Nanobody variants against a Hexamita inflata NADPH oxidoreductase

The nanobody covers a beta strand of the Hexamita inflata NADPH oxidoreductase, along with the helices and loops beside it. Its CDR3 loop pairs with the strand, backbone to backbone, while CDR2 rests against a helix.

Target sequence: MKTIVVVFHPNPEQSVRNKILLDEIKKNKNVTIHMVSGPVQDVEAEKKLLNSFDRIVFQHPVYWYNVPAVGKAYMDTMLAKDGFAGKHFKVVNTTGGPKAAYGDASLLKNIWHAIGPYCGAKLEEQFIFFADDAPAAAAQLAAQLAK

Starting nanobody: QVQLVETGGGLVQPGGSLRLSCTASGFTFSDHSMNWVRQAPGKGLEWLSGIYPDGSIPYYADSVKGRFTISRDNAKNTLYLQMNSLQPDDTAVYFCAKLPPNIISIGGYLELLDYWGQGTQVTVSS

Co-folded model of the target and the binder:
């Protein structure tokens, strides 16, 4: 499955967890990495880029149980009702807190359960890389994206 | 072997313009996103702009948006940076750098750049 990983991080060089994930997924040559740290500068070209992939992965740190501001701006600009019919969405998170701090993680997942179907996309299982997960757990994400 | 060679630097007055070139060899240039990065005296590295492998999508840091234009000529294996309205704080060494083929843009995350040129000096001074 042709995959783009859109990474929303205002300061990616400051995130150890994000770096661990990127180091692992960049080994997969069938995965395209797209770092977004500011507003979309050419919306039409960005739409053409996303449309060339079968799976769109939204990768972001959890800020206040939600996407960072740069991620919200991207979603507001790029997402549309039925605009991703036939596509897969996958969400990948890094957290600042341990797994126990998030319970069943429903607070991190609920917004995407609404967003995926509204955009006409099939939502894949969310991958959450908690602060207390071993670095080796990042290989699970790489295996999921290899499919 | 991968080589990136920057040219076109020099001395220019405030408000002036320069066009930088970066000639690439040793890899399939059209398969790779290309970037410009600068380092001002006594400062860290600052990402300025990137452009997709086919030249279709340029990206800019806020500090240069509207003044600088990135472009590429894949037939000549050359990356360009047109710099307009230059100011003294644009004084820096300017580097050309490439991404591996599966990374399309970095938005300032410089650790993903795998090969760098040696840089060209730009000095903006009266």
């Amino acid at each position: 499955m042709k995959t783009i990983v859109v990474v929303f991080h205002p300061n990616p060089e400051q995130s150890v967890r994000n770096k661990i994930l990127l180091d692992e997924i960049k080994k997969n040559k069938n995965v395209t990495i797209h770092m977004v740290s500011g507003p979309v500068q050419d919306v039409e070209a960005e739409k053409k880029l996303l449309n060339s992939f079968d799976r769109i992965v939204f990768q972001h740190p959890v800020y206040w149980y939600n996407v960072p501001a740069v991620g919200k701006a991207y979603m507001d600009t790029m997402l549309a009702k039925d605009g991703f019919a036939g596509k897969h969405f996958k969400v990948v998170n890094t957290t600042g807190g341990p797994k126990a701090a998030y319970g069943d993680a429903s607070l991190l997942k609920n917004i995407w359960h609404a967003i995926g179907p509204y955009c006409g996309a099939k939502l894949e299982e969310q991958f959450i890389f908690f602060a207390d997960d071993a670095p080796a757990a990042a290989a699970q994400l790489a295996a999921q994206l290899a499919k | 072997q991968v080589q990136l060679v920057e040219t076109g630097g020099g001395l220019v007055q405030p408000g002036g313009s320069l066009r930088l070139s970066c000639t690439a060899s040793g890899f399939t240039f059209s398969d790779h996103s290309m970037n410009w990065v600068r380092q001002a005296p006594g400062k860290g590295l600052e990402w300025l702009s990137g452009i997709y492998p086919d030249g279709s999508i340029p990206y800019y840091a806020d500090s240069v948006k509207g003044r600088f234009t990135i472009s590429r000529d894949n037939a000549k294996n050359t990356l360009y940076l047109q710099m307009n309205s230059l100011q003294p704080d644009d004084t820096a060494v300017y580097f050309c750098a490439k991404l591996p083929p599966n990374i399309i843009s970095i938005g300032g995350y410089l650790e993903l750049l795998d090969y760098w040129g040696q840089g060209t000096q730009v000095t903006v001074s009266s």

All structures here are computed, and each change in binding reflects how a prediction rates that variant's interface, with nothing measured. Residues are numbered sequentially along each chain, without an antibody numbering scheme. Each mutant is made from and compared with the parent sequence, meaning the best design so far.

Q: Binder Asn102 hydrogen-bonds to the backbone of target Lys26, Asn28, Val31 and Ile33. Binder Tyr109 lies against target Pro12, Glu13, Leu22 and Met35, and Pro101 has no stable contact. What do P101R, N102G and Y109F do together?

A: The mutant scores about level with the parent sequence and is not kept. It docks differently, with Gly102 bonding to the backbone of target Met35, Phe109 touching target Lys2 and Arg101 finding no steady partner. The tie therefore says little about these swaps in the original pose.

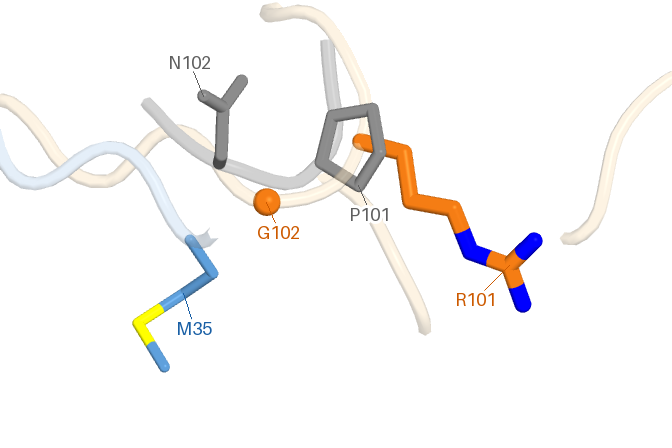
N102G and P101R near target Met35, with the old binder laid onto the new pose, old side chains in gray, new ones in orange and the target in blue. Dashes in these pictures mark polar contacts in a single prediction; only those that persist from model to model count as bonds in the text.

Q: Binder Ile57 touches target Ala45, Ser105 hydrogen-bonds to target His34 and Met35, and the Gly107 backbone bonds to target Ser37. What follows from I57V, S105I and G107D?

A: The modelled interface deteriorates sharply, and the nanobody cannot be placed reliably. Losing the serine hydroxyl or crowding the glycine site could be responsible, but the swaps are not separated.

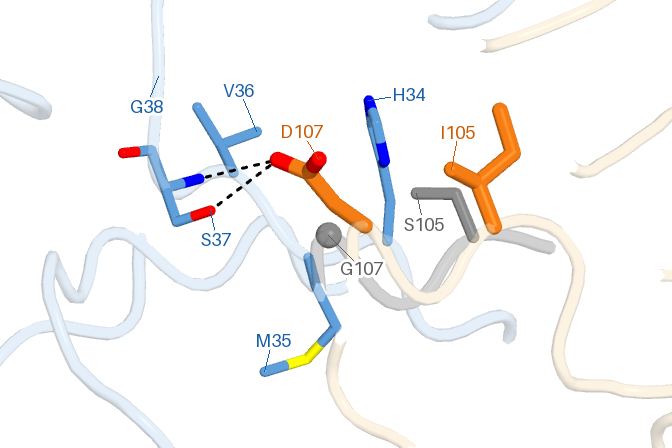
S105I and G107D beside target His34, Met35 and Ser37.

Q: Binder Leu99 has no lasting target contact. What if L99N accompanies N102G and Y109F, which alter the asparagine bonded to the target backbone and the tyrosine beside target Pro12?

A: This mutant comes out far behind in the prediction, with no dependable pose. Removing the Asn102 side chain is a plausible cause, though the other swaps may contribute.

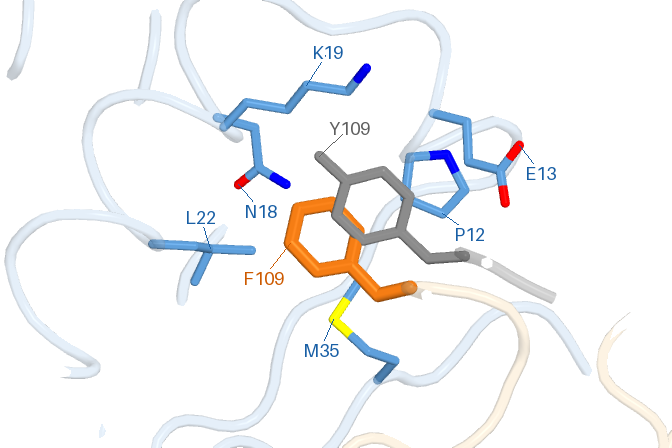
Y109F among target Pro12, Glu13, Leu22 and Met35.

Q: In CDR2, binder Tyr52 leans on target Leu49. How does Y52F fare?

A: The swap is computed to be favorable and enters the parent sequence. Phe52 still meets Leu49, so no new contact explains the gain. A ring without a hydroxyl may simply suit this nonpolar spot on the helix better.

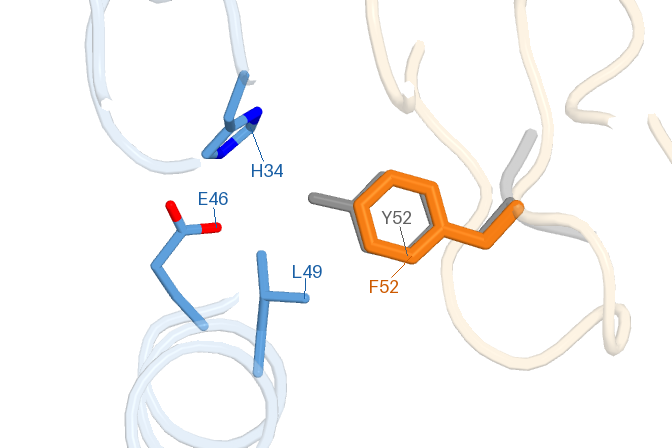
Y52F near target His34, Glu46 and Leu49.

Q: The side chain of binder Asn102 bonds to the backbone of target Lys26, Asn28 and Val31. What is the effect of N102D?

A: The predicted effect is strongly negative, and no trustworthy pose emerges. Aspartate has nearly the same shape as asparagine but lacks its hydrogen-donating amide. It probably leaves a negative charge facing backbone carbonyls that need a donor.

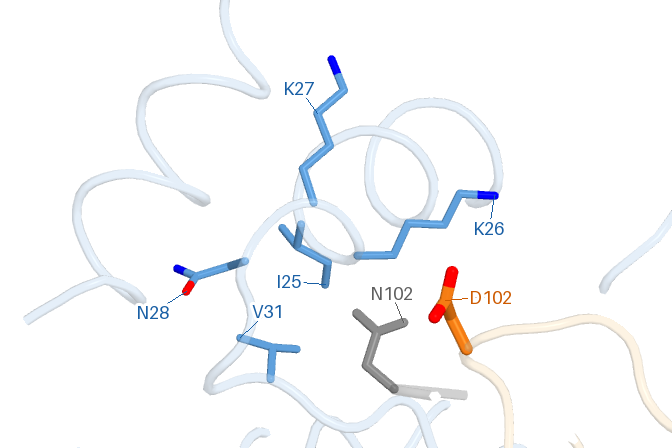
N102D beside target Lys26, Asn28 and Val31.

Q: Binder Ser105 hydrogen-bonds to target His34 and the backbone of Met35. What happens with S105V?

A: The mutant scores below the parent sequence. Val105 rests on target Met35 and the pose shifts, bringing binder Ile106 against target His34 while binder Asn102 loses its bonds to Lys26, Asn28 and Val31. Replacing a small polar group with a branched nonpolar one seems to disturb contacts further along the loop.

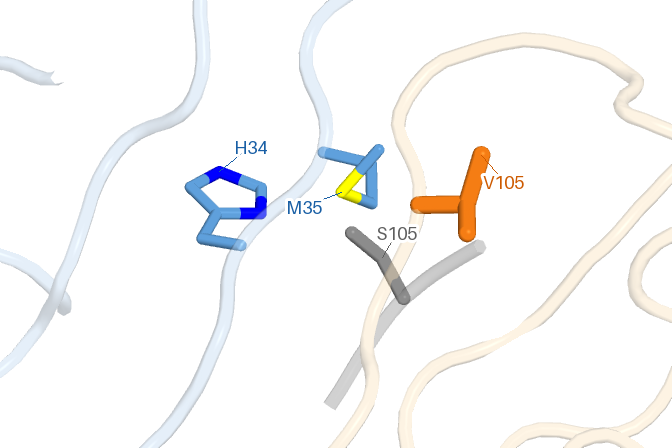
S105V with target His34 and Met35.

Q: Besides its hydrogen bonds, binder Asn102 makes side-chain contact with target Lys26. How does N102W compare?

A: It is computed to be highly unfavorable, and the binder's placement is uncertain. Tryptophan can donate a hydrogen bond, but its bulky ring probably cannot reproduce the geometry of the compact amide.

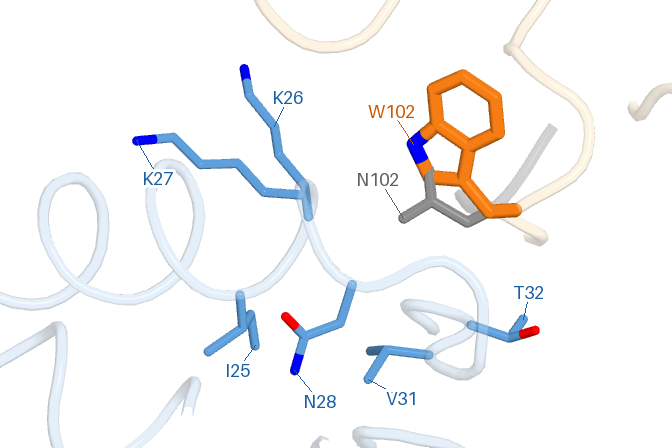
N102W near target Lys26, Asn28, Val31 and Thr32.

Q: Binder Phe52 contacts target Leu49, Ile106 grazes target Met35, and Gly107 bonds through its backbone to target Ser37. What comes of F52Y, I106W and G107T?

A: The mutant falls far behind in the prediction and has no credible pose. F52Y undoes an earlier gain, and the larger residues at 106 and 107 may crowd the end of the target strand. Their individual shares are unknown.

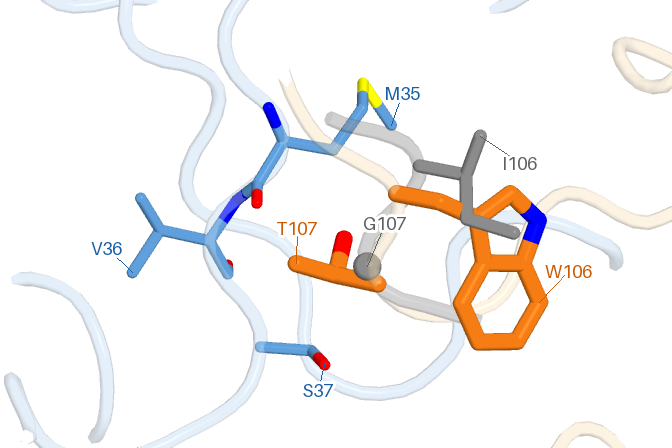
G107T and I106W beside target Met35, Val36 and Ser37.

Q: N102Y puts a hydroxyl-bearing ring where the binder's amide bonds to target Lys26, Asn28 and Val31. How does the interface respond?

A: The modelled interface deteriorates greatly. Tyr102 still touches target Lys26 and keeps the backbone pairing with Ile33, but the side-chain hydrogen bonds are gone. This suggests that packing alone cannot replace them.

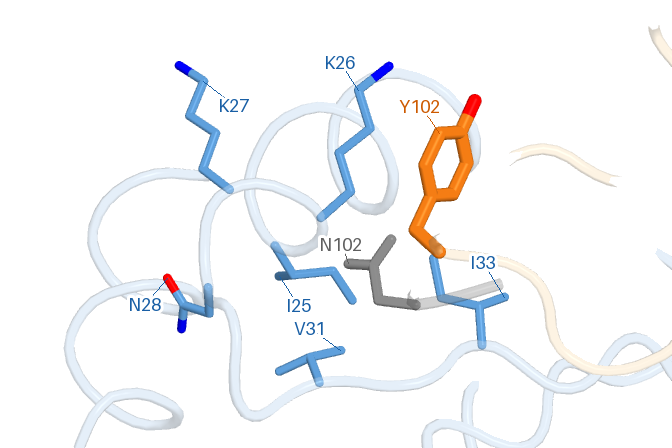
N102Y with target Lys26, Asn28, Val31 and Ile33.

Q: What does S105L do at the binder serine that bonds to target His34 and Met35?

A: It scores far below the parent sequence. Leu105 presses on His34 and has a backbone bond to Met35, but the hydrogen bond to His34 disappears, as does binder Ile104's contact with that histidine. As with valine, the likely problem is added bulk without a hydroxyl.

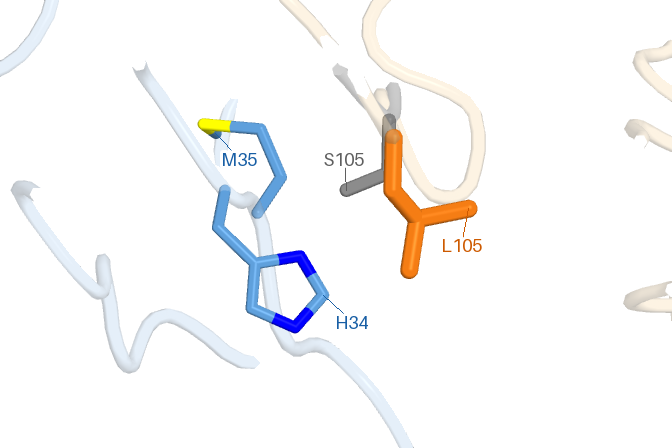
S105L beside target His34 and Met35.

Q: Binder Pro53 and Pro58 make no consistent target contact, and Ile106 only brushes target Met35. What is the result of P53W, P58L and I106S?

A: The modelled interface improves, and all three swaps join the parent sequence. Trp53, Leu58 and Ser106 only skim target Leu49, Gln41 and Met35, respectively. Elsewhere, binder Ile104 reaches target Leu49 and the Leu110 backbone bonds to target Glu13, while binder Tyr60 and Glu111 let go of target Gln41 and Lys19. The benefit may come from the loops settling differently, and no single swap can be credited.

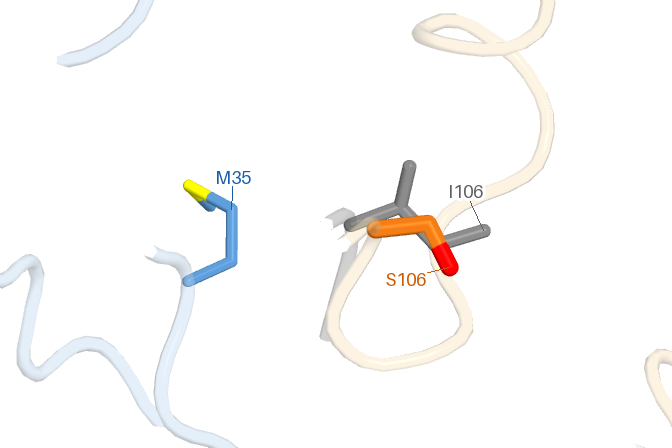
I106S next to target Met35.

Q: Binder Ile104 sits against target Thr32, His34 and Leu49 and pairs with the backbone of Ile33. How does I104L perform?

A: The predicted effect is negative. Leu104 retains the other contacts but loses His34. Isoleucine branches closer to the backbone, which probably fits this face of the strand better.

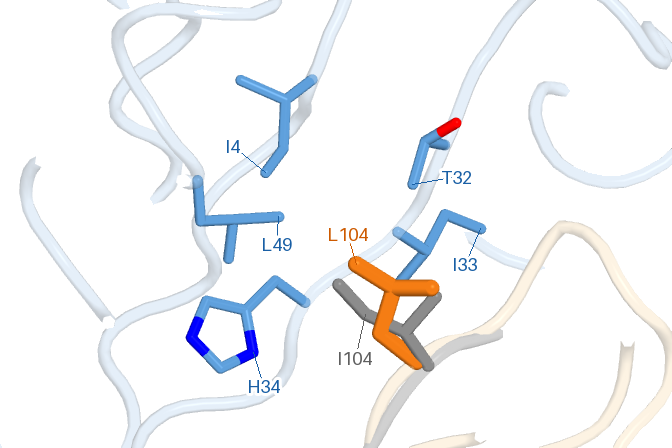
I104L among target Thr32, Ile33, His34 and Leu49.

Q: In the current parent sequence, binder Tyr109 covers target Pro12 and Glu13. What does Y109L change?

A: The prediction is essentially unchanged, and tyrosine stays. Leu109 covers the same residues, although the backbone bonds from binder Gly107 to target Ser37 and from Leu110 to target Glu13 are lost. An aromatic ring appears dispensable for this packing.

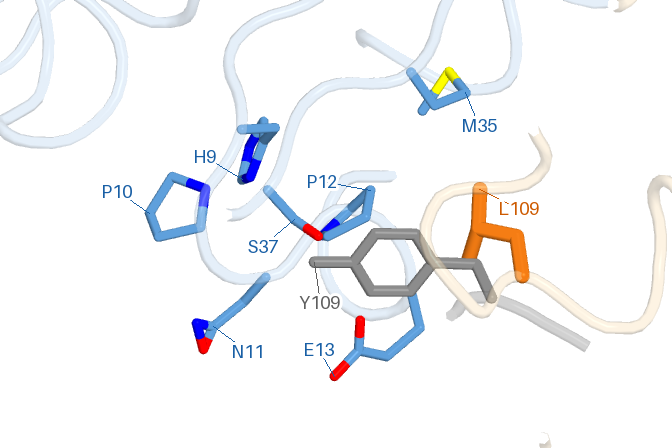
Y109L near target Pro12, Glu13, Met35 and Ser37.

Q: Binder Ile103 lies on target Ile33. What happens with I103Y?

A: The mutant comes out ahead in the prediction and becomes the parent sequence. Tyr103 spans target Ile33 and Met35, so its ring likely covers more of the strand's nonpolar surface. Binder Trp53 now meets target Thr32, and Tyr59 touches target Gln41 and hydrogen-bonds to Glu46, while Ile104 leaves target Leu49.

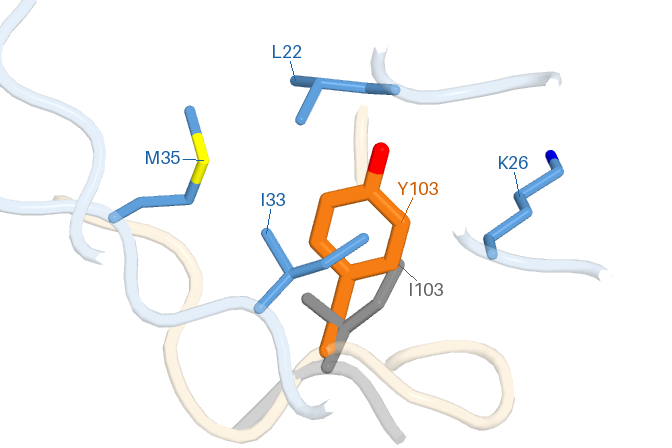
I103Y with target Leu22, Lys26, Ile33 and Met35.

Q: Binder Tyr103 contacts target Ile33 and Met35, Asn102 bonds to the target backbone, and Leu99 has no regular partner. How do L99T, N102G and Y103V fare together?

A: The combination is computed to be very unfavorable. Gly102 keeps only the backbone pairing with target Ile33, Val103 no longer reaches Met35, and Thr99 remains unengaged. Among other shifts, binder Trp53 and Tyr59 lose target Thr32 and Gln41, while Ile104 regains target Leu49. The missing amide and ring probably both matter, though neither is isolated here.

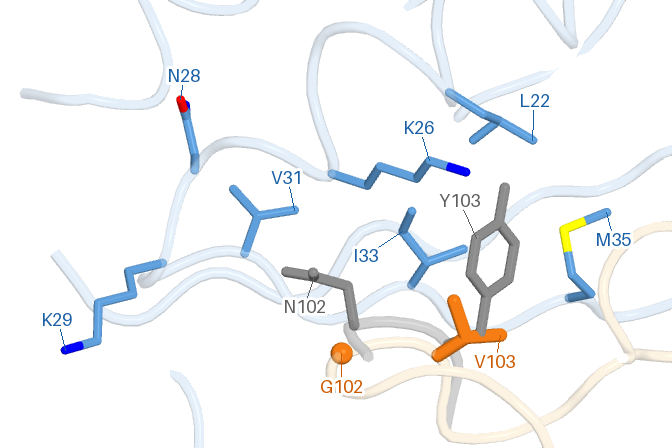
N102G and Y103V near target Lys26, Asn28, Val31, Ile33 and Met35.

Q: Binder Glu111 touches target Glu13, placing negative charges close together. What is the effect of E111D?

A: The predicted effect is about neutral, so glutamate is retained. Asp111 gains a backbone hydrogen bond to Glu13 but still sits against it with the same charge. Shortening the side chain presumably leaves any repulsion in place.

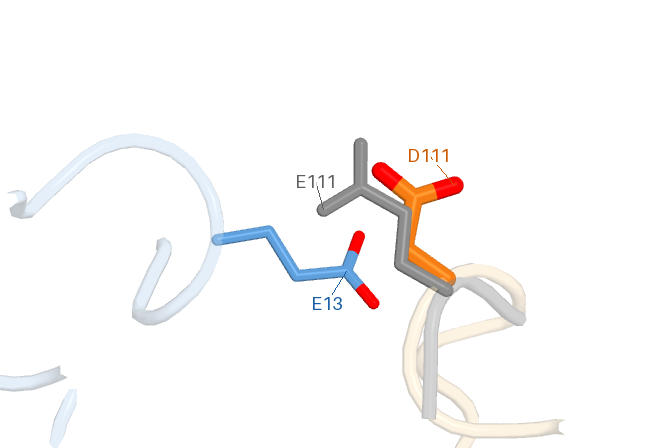
E111D beside target Glu13.

The best design overall carries Y52F, P53W, P58L, I103Y and I106S. It scores far above the starting nanobody in the prediction, and its interface is modelled with confidence.

Final nanobody: QVQLVETGGGLVQPGGSLRLSCTASGFTFSDHSMNWVRQAPGKGLEWLSGIFWDGSILYYADSVKGRFTISRDNAKNTLYLQMNSLQPDDTAVYFCAKLPPNYISSGGYLELLDYWGQGTQVTVSS

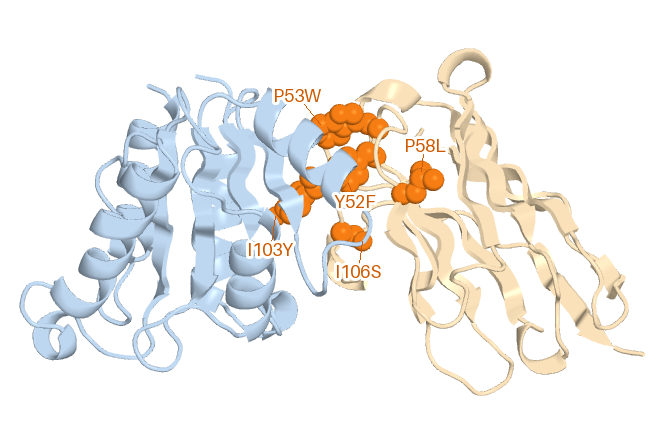
The whole final complex, with the target in pale blue, the binder in pale orange and side chains that differ from the start as orange spheres.

The predictions favor a binder whose CDR3 residues 102 to 105 run along the target strand. In this pose, position 102 calls for asparagine, whose amide bonds to the backbone of target Lys26, Asn28 and Val31. Tyrosine is preferred at 103, over target Ile33 and Met35, and isoleucine at 104, against target Thr32 and His34. Position 105 does best with a small, hydrogen-bonding serine.

Around that core, the predictions favor phenylalanine at binder position 52 against target Leu49, and Trp53, Leu58 and Ser106 as a group. They tolerate tyrosine or leucine at 109 and either acidic residue at 111. They argue against acidic or aromatic residues at 102, larger nonpolar ones at 105 and leucine at 104. Glycine at 102 and replacements for Gly107 also look risky, although those swaps appear only in combination with others.